# Substitutions in a nanobody facing a methyltransferase

A cysteine in a surface loop marks this site on a class I SAM-dependent methyltransferase from the Terrabacteria group. Nearby, strands bear leucines and arginines, while loops supply acidic side chains. Every structure and binding outcome described here was computed rather than measured.

Target sequence: MDEIRADFDRIARLSTRERWDHNNHYHRYLLKHAPRRCELALDIGCGAGEFTRLLAARSHRVLALDLSPEMIRIARQCSAGCTNIDYRVADVMQCALEEGAYDCIASIATWHHLPFAEIARKVRRAIRPGGGLLVLDLFQGSRADRVMSALAVPVNIGMRLVRGQGLRVPAEIRAAWDAHGRHDTYLTFAEVRRLCAAELPGAIIRRHFFWRYSLVWRKPAGDAG

Starting nanobody, the initial parent: QVQLQESGGGLVQPGGSLRLSCAASGSISNLFSAGWYRQDPGKGRELVALILSSGFTRYAGSVKGRFTISRDNAKNTVYLEMSSLKPEDTAVYYCNASGFSTDTGEREFWGQGTQVTVSS

Computed backbone of the complex, before any changes:
Amino acid sequence: MDEIRADFDRIARLSTRERWDHNNHYHRYLLKHAPRRCELALDIGCGAGEFTRLLAARSHRVLALDLSPEMIRIARQCSAGCTNIDYRVADVMQCALEEGAYDCIASIATWHHLPFAEIARKVRRAIRPGGGLLVLDLFQGSRADRVMSALAVPVNIGMRLVRGQGLRVPAEIRAAWDAHGRHDTYLTFAEVRRLCAAELPGAIIRRHFFWRYSLVWRKPAGDAG
Amino acid sequence: QVQLQESGGGLVQPGGSLRLSCAASGSISNLFSAGWYRQDPGKGRELVALILSSGFTRYAGSVKGRFTISRDNAKNTVYLEMSSLKPEDTAVYYCNASGFSTDTGEREFWGQGTQVTVSS
Repeated sequence: MDEIRADFDRIARLSTRERWDHNNHYHRYLLKHAPRRCELALDIGCGAGEFTRLLAARSHRVLALDLSPEMIRIARQCSAGCTNIDYRVADVMQCALEEGAYDCIASIATWHHLPFAEIARKVRRAIRPGGGLLVLDLFQGSRADRVMSALAVPVNIGMRLVRGQGLRVPAEIRAAWDAHGRHDTYLTFAEVRRLCAAELPGAIIRRHFFWRYSLVWRKPAGDAG
Repeated sequence: QVQLQESGGGLVQPGGSLRLSCAASGSISNLFSAGWYRQDPGKGRELVALILSSGFTRYAGSVKGRFTISRDNAKNTVYLEMSSLKPEDTAVYYCNASGFSTDTGEREFWGQGTQVTVSS
């Protein structure tokens, strides 16, 4: 009992003091590729609004969509100090997105729930000429991906040590394994590349550790749709 | 079925003003944005102005400071006040509205367009 409680307290302290996690790392990467200033941005599958608030810091207005009424309630509570975010319970596949209206569209951990080609065409139309798309999501691992993932644990531990953070039990790794092991509808990385080549020519697709990919696409200037 | 009817286009001298109106017929149960687009025959269609149900507005850089979009929710009408008009503003102007339809799943509606011509 006392050893178990002490271990739990240690894990809780590490988690509470931990400022460095996978989401924070990936958010910074996506923002590096986001437009510096947006008049209007869209966050598809915003969850509790963590990335939405980061977009709002560089935007005049952000529209944020999620299917979950509970997530939207939480997002509004967490964003009480933000006056430039419009949270909406919506299915993005049932919405018409205004053609050419968005300087930036972002989606984190959501695209694997959507028909890839259809949502890609929808956001391509909605992004203004010169605007950008930022996606971070999961893919189904292959044998090569499993090797890269096995190498990621030492790198992640190294990054935490370099940043002055102690070792912690990686809840993100456990959650990723649970999602991956459900035998769900994730695309392989090769399938993501193929679909992007067809629907989002010129997209930059990068593989990250723990079965994640990022997609960065800039709509050509003068593209009507 | 929602239909959009534009009015207020016409011929005007440079420096002049026009007010475009876009009235929605029928009930729109979940309209959250509306806007004006224009199409120059030699170019693609461009967003001119957008207004969200929250009241947020954005404008194309070429019209900022000269055009004002507004909406009257009670009348389901969207307006575009255009001032200091220039020959390069000559185009067909289209009203667009986006919302949820309770009947058909259609989420986007377009008007048929109204011609604006700016010439001396």

Numbering is sequential along each chain. Residues belong to the nanobody unless assigned to the target, and each variant was compared with its parent, the best design at that point.

## CDR1 and the target's Arg88

The first variant combined F32V and S98G. Phe32 had rested against target Arg88, while Ser98 grazed target Ala96 and Glu98. Predicted affinity diminished versus the parent. No reliable pose emerged, but losing a ring beside the arginine or loosening CDR3 with glycine could have been responsible.

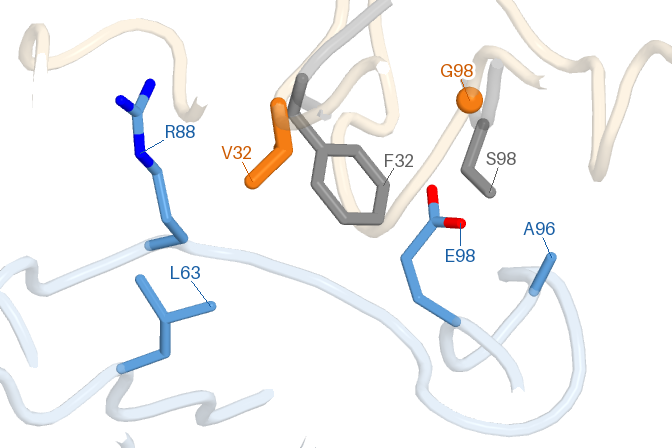
F32V and S98G near target Arg88, Ala96 and Glu98, with old side chains gray, new ones orange and target residues blue. The close-ups each come from a single predicted structure, whose polar contacts are dashed; the text goes by what most predictions agree on, which may be fewer bonds.

F32K and F56N replaced the ring on target Arg88 and another that lay against target Leu40, His60 and Arg61. This variant was expected to bind far more weakly than the parent. Its placement was uncertain, though lysine may have repelled the arginine, and asparagine offered little nonpolar surface.

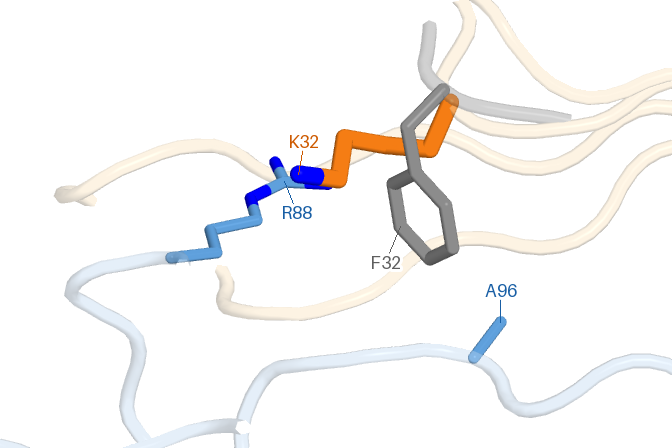
F32K overlaid on the parent's pose near target Arg88 and Ala96.

F32A shortened the side chain meeting target Arg88, and L52H changed a leucine that skimmed target Leu40 and Asp86. With these, the nanobody appeared to bind much less tightly in the prediction. The complex was poorly defined, perhaps because alanine could not cover the arginine as a ring did.

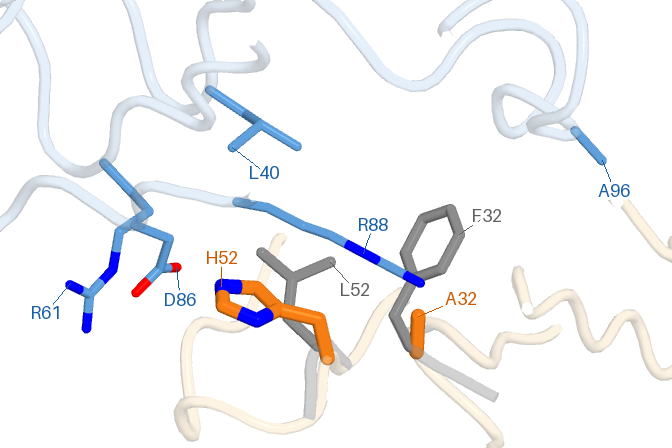
F32A and L52H overlaid on the parent's pose near target Leu40, Asp86 and Arg88.

## The acidic loops and their surroundings

S33A came with R58Y. Ser33 had hydrogen-bonded to target Glu98. Arg58 had formed salt bridges with target Glu39 and Asp103 and a hydrogen bond to the backbone of target Ala101, despite lying near target Arg128. Modelled affinity fell sharply, and no dependable pose remained. Removing both a hydroxyl and a positive charge probably left the acidic groups without good partners.

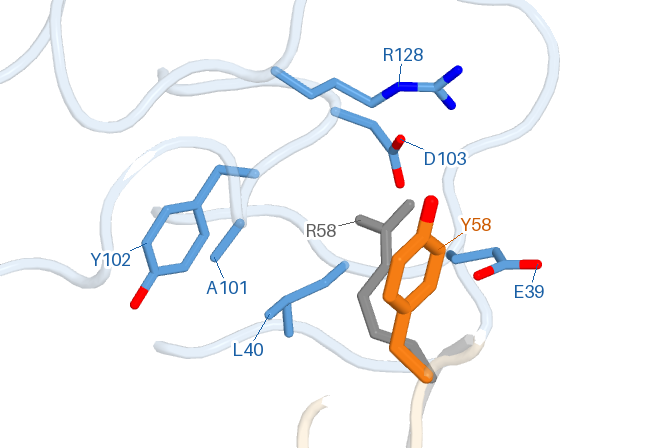
R58Y overlaid on the parent's pose among target Glu39, Ala101, Asp103 and Arg128.

Y59F removed a hydroxyl from a residue brushing target Glu39, while F100Y added one to the ring against target Cys95. Weaker binding than the parent's was predicted. With the pose unsettled, contacts could not explain the cost of these small changes.

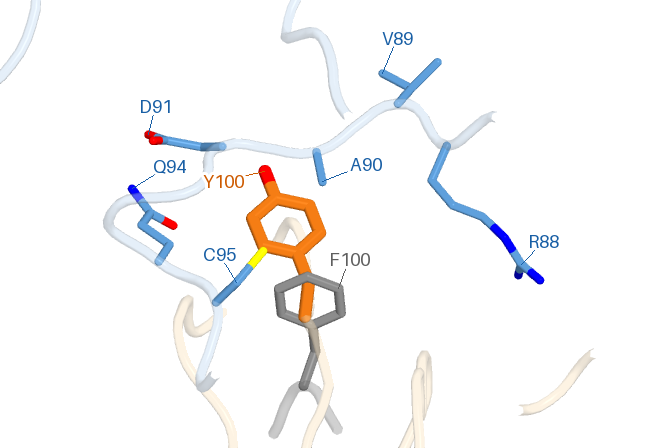
F100Y near target Arg88, Ala90, Gln94 and Cys95.

## The rim of CDR1 and CDR2

N30R altered a position with no consistent target contact, and L52Q replaced the leucine at the edge of target Leu40 and Asp86. The computed binding was much less tight, and the nanobody found no clear placement. The original contacts explained little, although Leu52 may have helped shape CDR2.

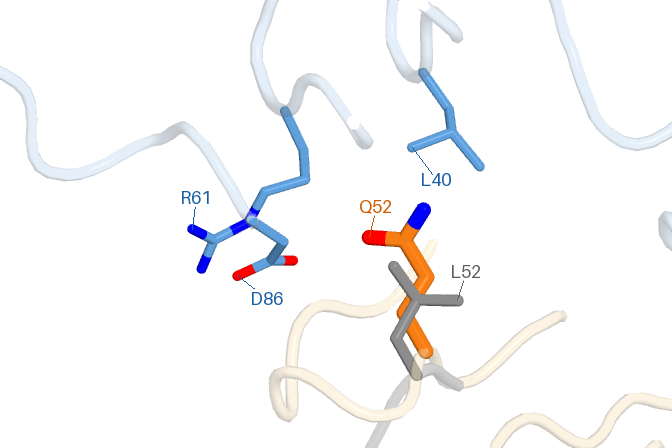
L52Q overlaid on the parent's pose near target Leu40, Arg61 and Asp86.

N30L, F32Q and Y59H followed. Asn30 had lacked a regular partner, Phe32 had covered target Arg88, and Tyr59 had just reached target Glu39. Predicted affinity dropped steeply, with no trustworthy pose. Losing Phe32 was again a plausible cause, though it was never changed alone.

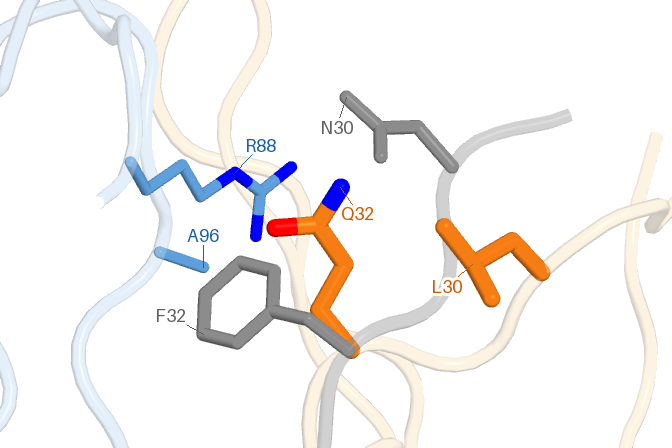
F32Q and N30L overlaid on the parent's pose near target Arg88 and Ala96.

S54E replaced a serine hydrogen-bonded to target Asp86, and R58N replaced the arginine bridging target Glu39 and Asp103. The variant was expected to show far weaker binding. Its geometry was unresolved, but neutral, short asparagine could not have reproduced those salt bridges, and glutamate's own effect was unknown.

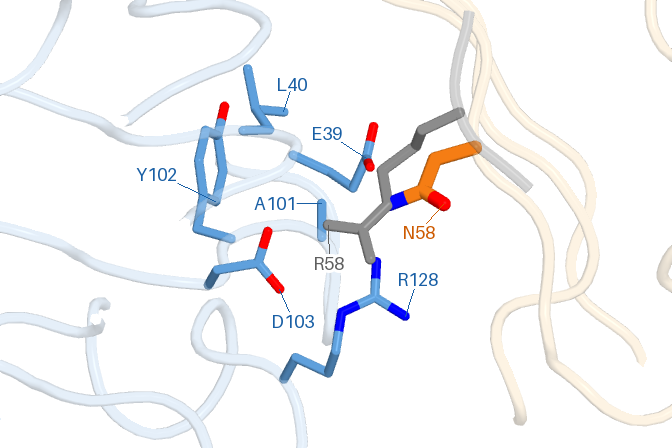
R58N near target Glu39, Ala101, Asp103 and Arg128.

## Aromatic contacts in CDR2 and CDR3

S33Y enlarged the partner of target Glu98, F56L changed the ring over target Leu40, His60 and Arg61, and F100L changed the ring at target Cys95. In the model, the nanobody bound much less tightly and lacked a convincing pose. Tyrosine may have crowded the glutamate, while the leucines kept hydrophobicity but gave up flat packing faces.

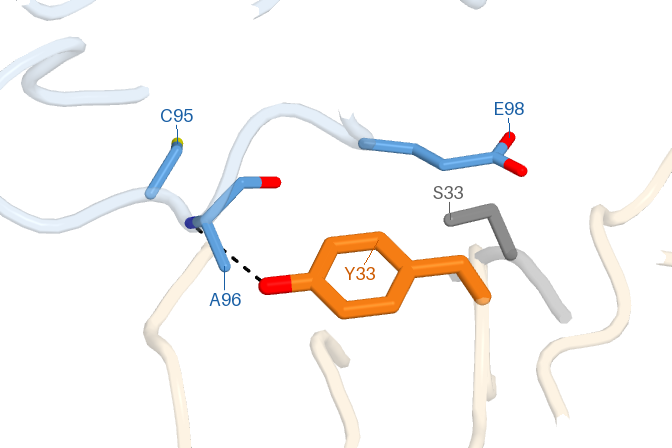
S33Y beside target Cys95, Ala96 and Glu98.

L52M changed the light contact with target Leu40 and Asp86, and F56D put an acid in place of the ring on target Leu40, His60 and Arg61. Computed affinity diminished greatly. No pose was credible, and any attraction to the arginine presumably failed to repay the lost packing.

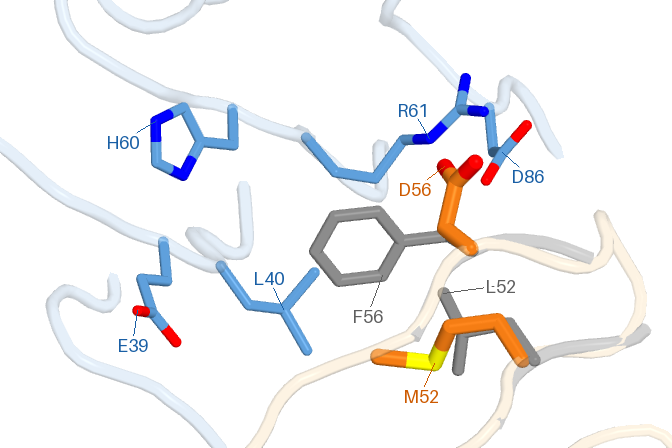
F56D and L52M overlaid on the parent's pose near target Leu40, His60, Arg61 and Asp86.

F56I replaced that same ring, alongside N96Q at a residue that scarcely met target Glu98. Much weaker binding was predicted, with the placement in doubt. All the Phe56 replacements had fared badly, suggesting a need for an aromatic shape, although each had a companion substitution.

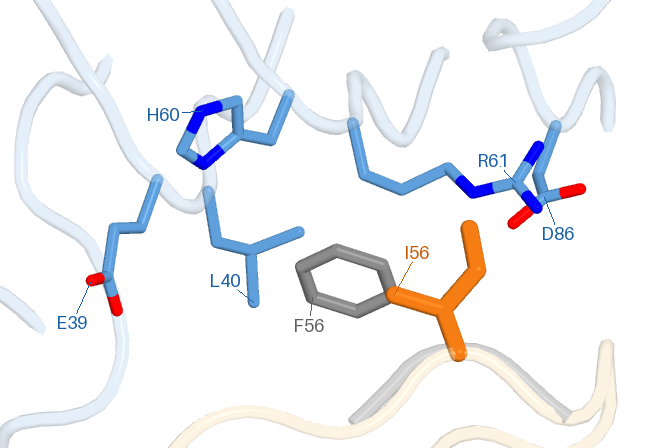
F56I overlaid on the parent's pose near target Leu40, His60 and Arg61.

## Around the target's Cys95

A34V enlarged a residue without a persistent target contact, and F100W enlarged the ring against target Cys95. With these, the nanobody was predicted to bind more tightly, and the variant became the parent. Trp100 reached target Arg88 and Ala90 as well as Cys95, while Ser54 lost its hydrogen bond to target Asp86. Broader packing may have helped, but Val34, still without steady contact, could have acted through the fold.

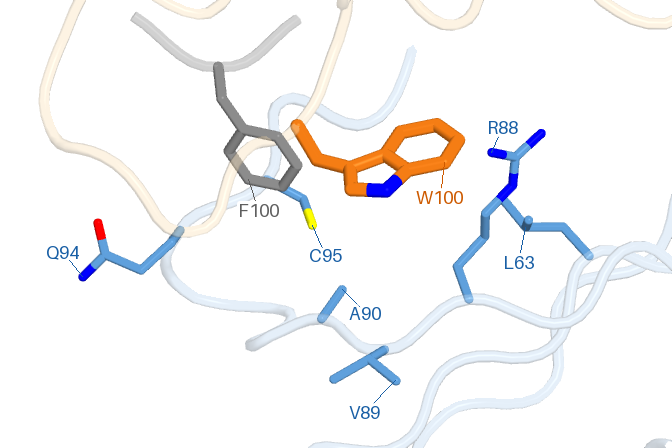
F100W near target Arg88, Ala90 and Cys95.

S98R replaced a serine now nestled against target Ala96 and Glu98, and W100I replaced the indole on target Arg88, Ala90 and Cys95. Modelled affinity fell far below the parent's. No firm pose appeared, but arginine may have been too bulky despite the nearby acid, and isoleucine too small to stand in for the ring.

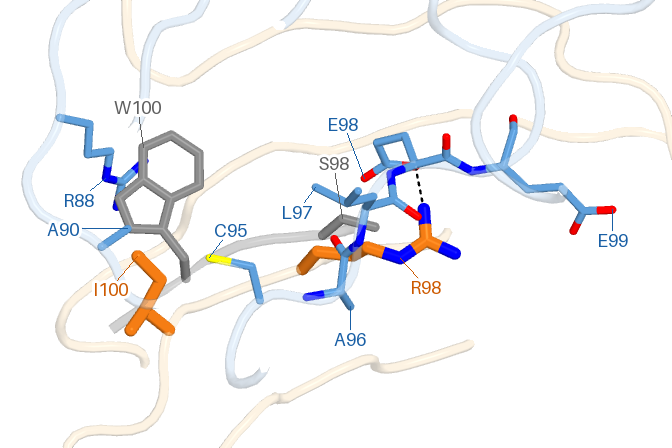
S98R and W100I near target Arg88, Cys95, Ala96 and Glu98.

## The strand face and the adjoining loop

S53H, S54D and R107S were made together. Ser53 had grazed target Arg88, Ser54 had grazed target Arg61, and Arg107 had lain along target Gln94, Cys95 and Ala96. Stronger binding was expected, and all were carried into the new parent.

His53 hydrogen-bonded to target Asp86 and Arg88, and Asp54 formed a salt bridge with target Arg61, although it sat near the like-charged target Asp86. Ser107 kept only a faint touch on target Ala96. The new polar pairings plausibly outweighed the lost packing, but no substitution was isolated.

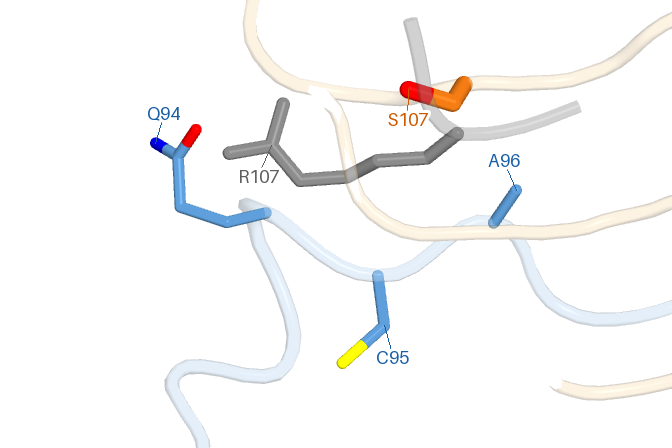
R107S beside target Gln94, Cys95 and Ala96.

L50N changed a leucine pressed against target Glu98, and W100L changed the indole, which now met target Ala90, Gln94 and Cys95. The nanobody appeared in the prediction to bind far less tightly. Its pose was indeterminate, and both substitutions probably removed useful nonpolar surface.

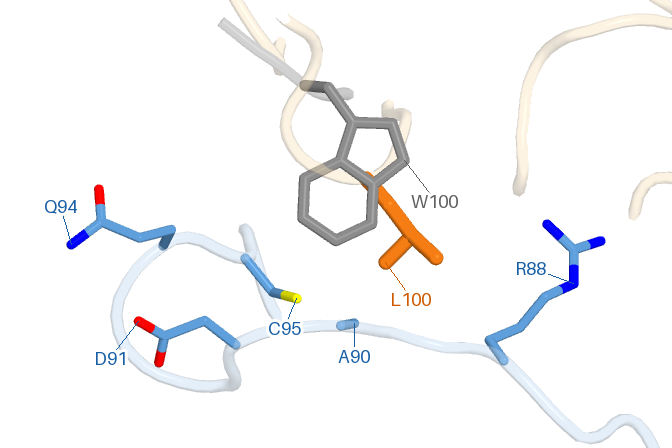
W100L near target Ala90, Gln94 and Cys95.

S33F and R58Y put rings in place of the serine bonded to target Glu98 and the arginine paired with target Glu39 and Asp103. Predicted affinity diminished sharply, without a reliable pose. As with earlier changes at these positions, losing complementary partners for the acids was the likely cost.

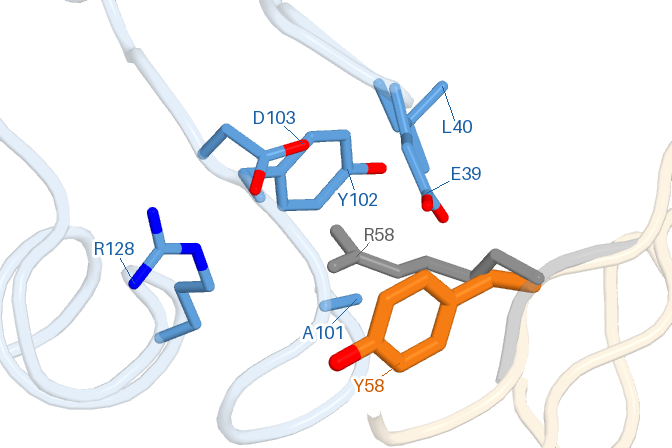
R58Y overlaid on the parent's pose near target Glu39, Ala101 and Asp103.

W100F restored phenylalanine where tryptophan had touched target Ala90, Gln94 and Cys95, and S107P replaced the serine skimming target Ala96. The variant was expected to bind more strongly than the parent, and both substitutions were kept.

Phe100 now lay against target Leu63, Leu65, Arg88 and Cys95, and Pro107 against target Cys95 and Ala96. Glu108 regained packing on target Ala96, while Ser98 lost a hydrogen bond to target Glu98. Proline may have shaped CDR3 so that the smaller ring reached the leucines, which it had not done at the start, though the two effects were not separated.

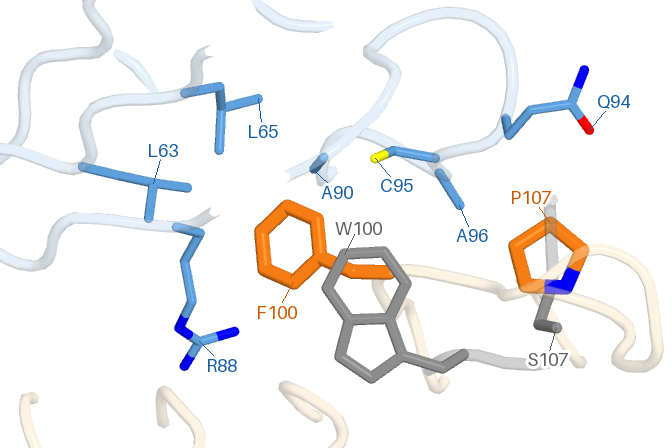
W100F and S107P near target Leu63, Leu65, Arg88, Cys95 and Ala96, with the parent overlaid on the new pose.

## The whole interface

That variant was the best overall, differing from the start by A34V, S53H, S54D and S107P's net change, R107P. Its interface was modelled with confidence, and its predicted binding was far stronger than the starting nanobody's.

Final sequence: QVQLQESGGGLVQPGGSLRLSCAASGSISNLFSVGWYRQDPGKGRELVALILHDGFTRYAGSVKGRFTISRDNAKNTVYLEMSSLKPEDTAVYYCNASGFSTDTGEPEFWGQGTQVTVSS

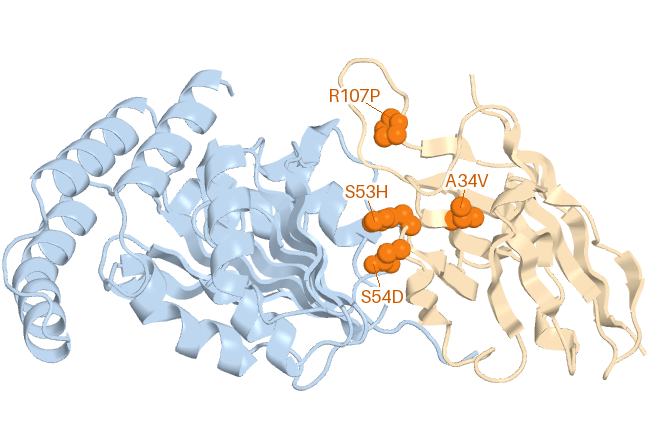
The final complex, with the target pale blue, the nanobody pale orange and side chains differing from the start as orange spheres.

The predictions favored aromatic packing at two places: Phe56 on target Leu40, His60 and Arg61, and position 100 beside target Cys95. Tryptophan and phenylalanine each served at 100, with phenylalanine reaching the target's leucines in the design carrying Pro107. Nearby, Gly99 and Ser101 hydrogen-bonded to the backbone of target Ala96 and Gln94, respectively.

They also favored matched polar partners: small Ser33 for target Glu98, positive Arg58 for target Glu39 and Asp103, His53 for target Asp86 and Arg88, and acidic Asp54 for target Arg61. Leu50 added packing on target Glu98. In the framework, Tyr37 and Arg45 engaged target Glu99, Leu47 met target Ala101, and Lys64 paired with target Glu39.

Because substitutions always came in groups, the cautions are inferences. The predictions favored keeping Phe32 and Leu52, although neither was a prominent contact in the final model, and avoiding nonaromatic residues at 56 or 100, tyrosine at 100, replacements for the Ser33 hydroxyl, and loss of the charge at 58.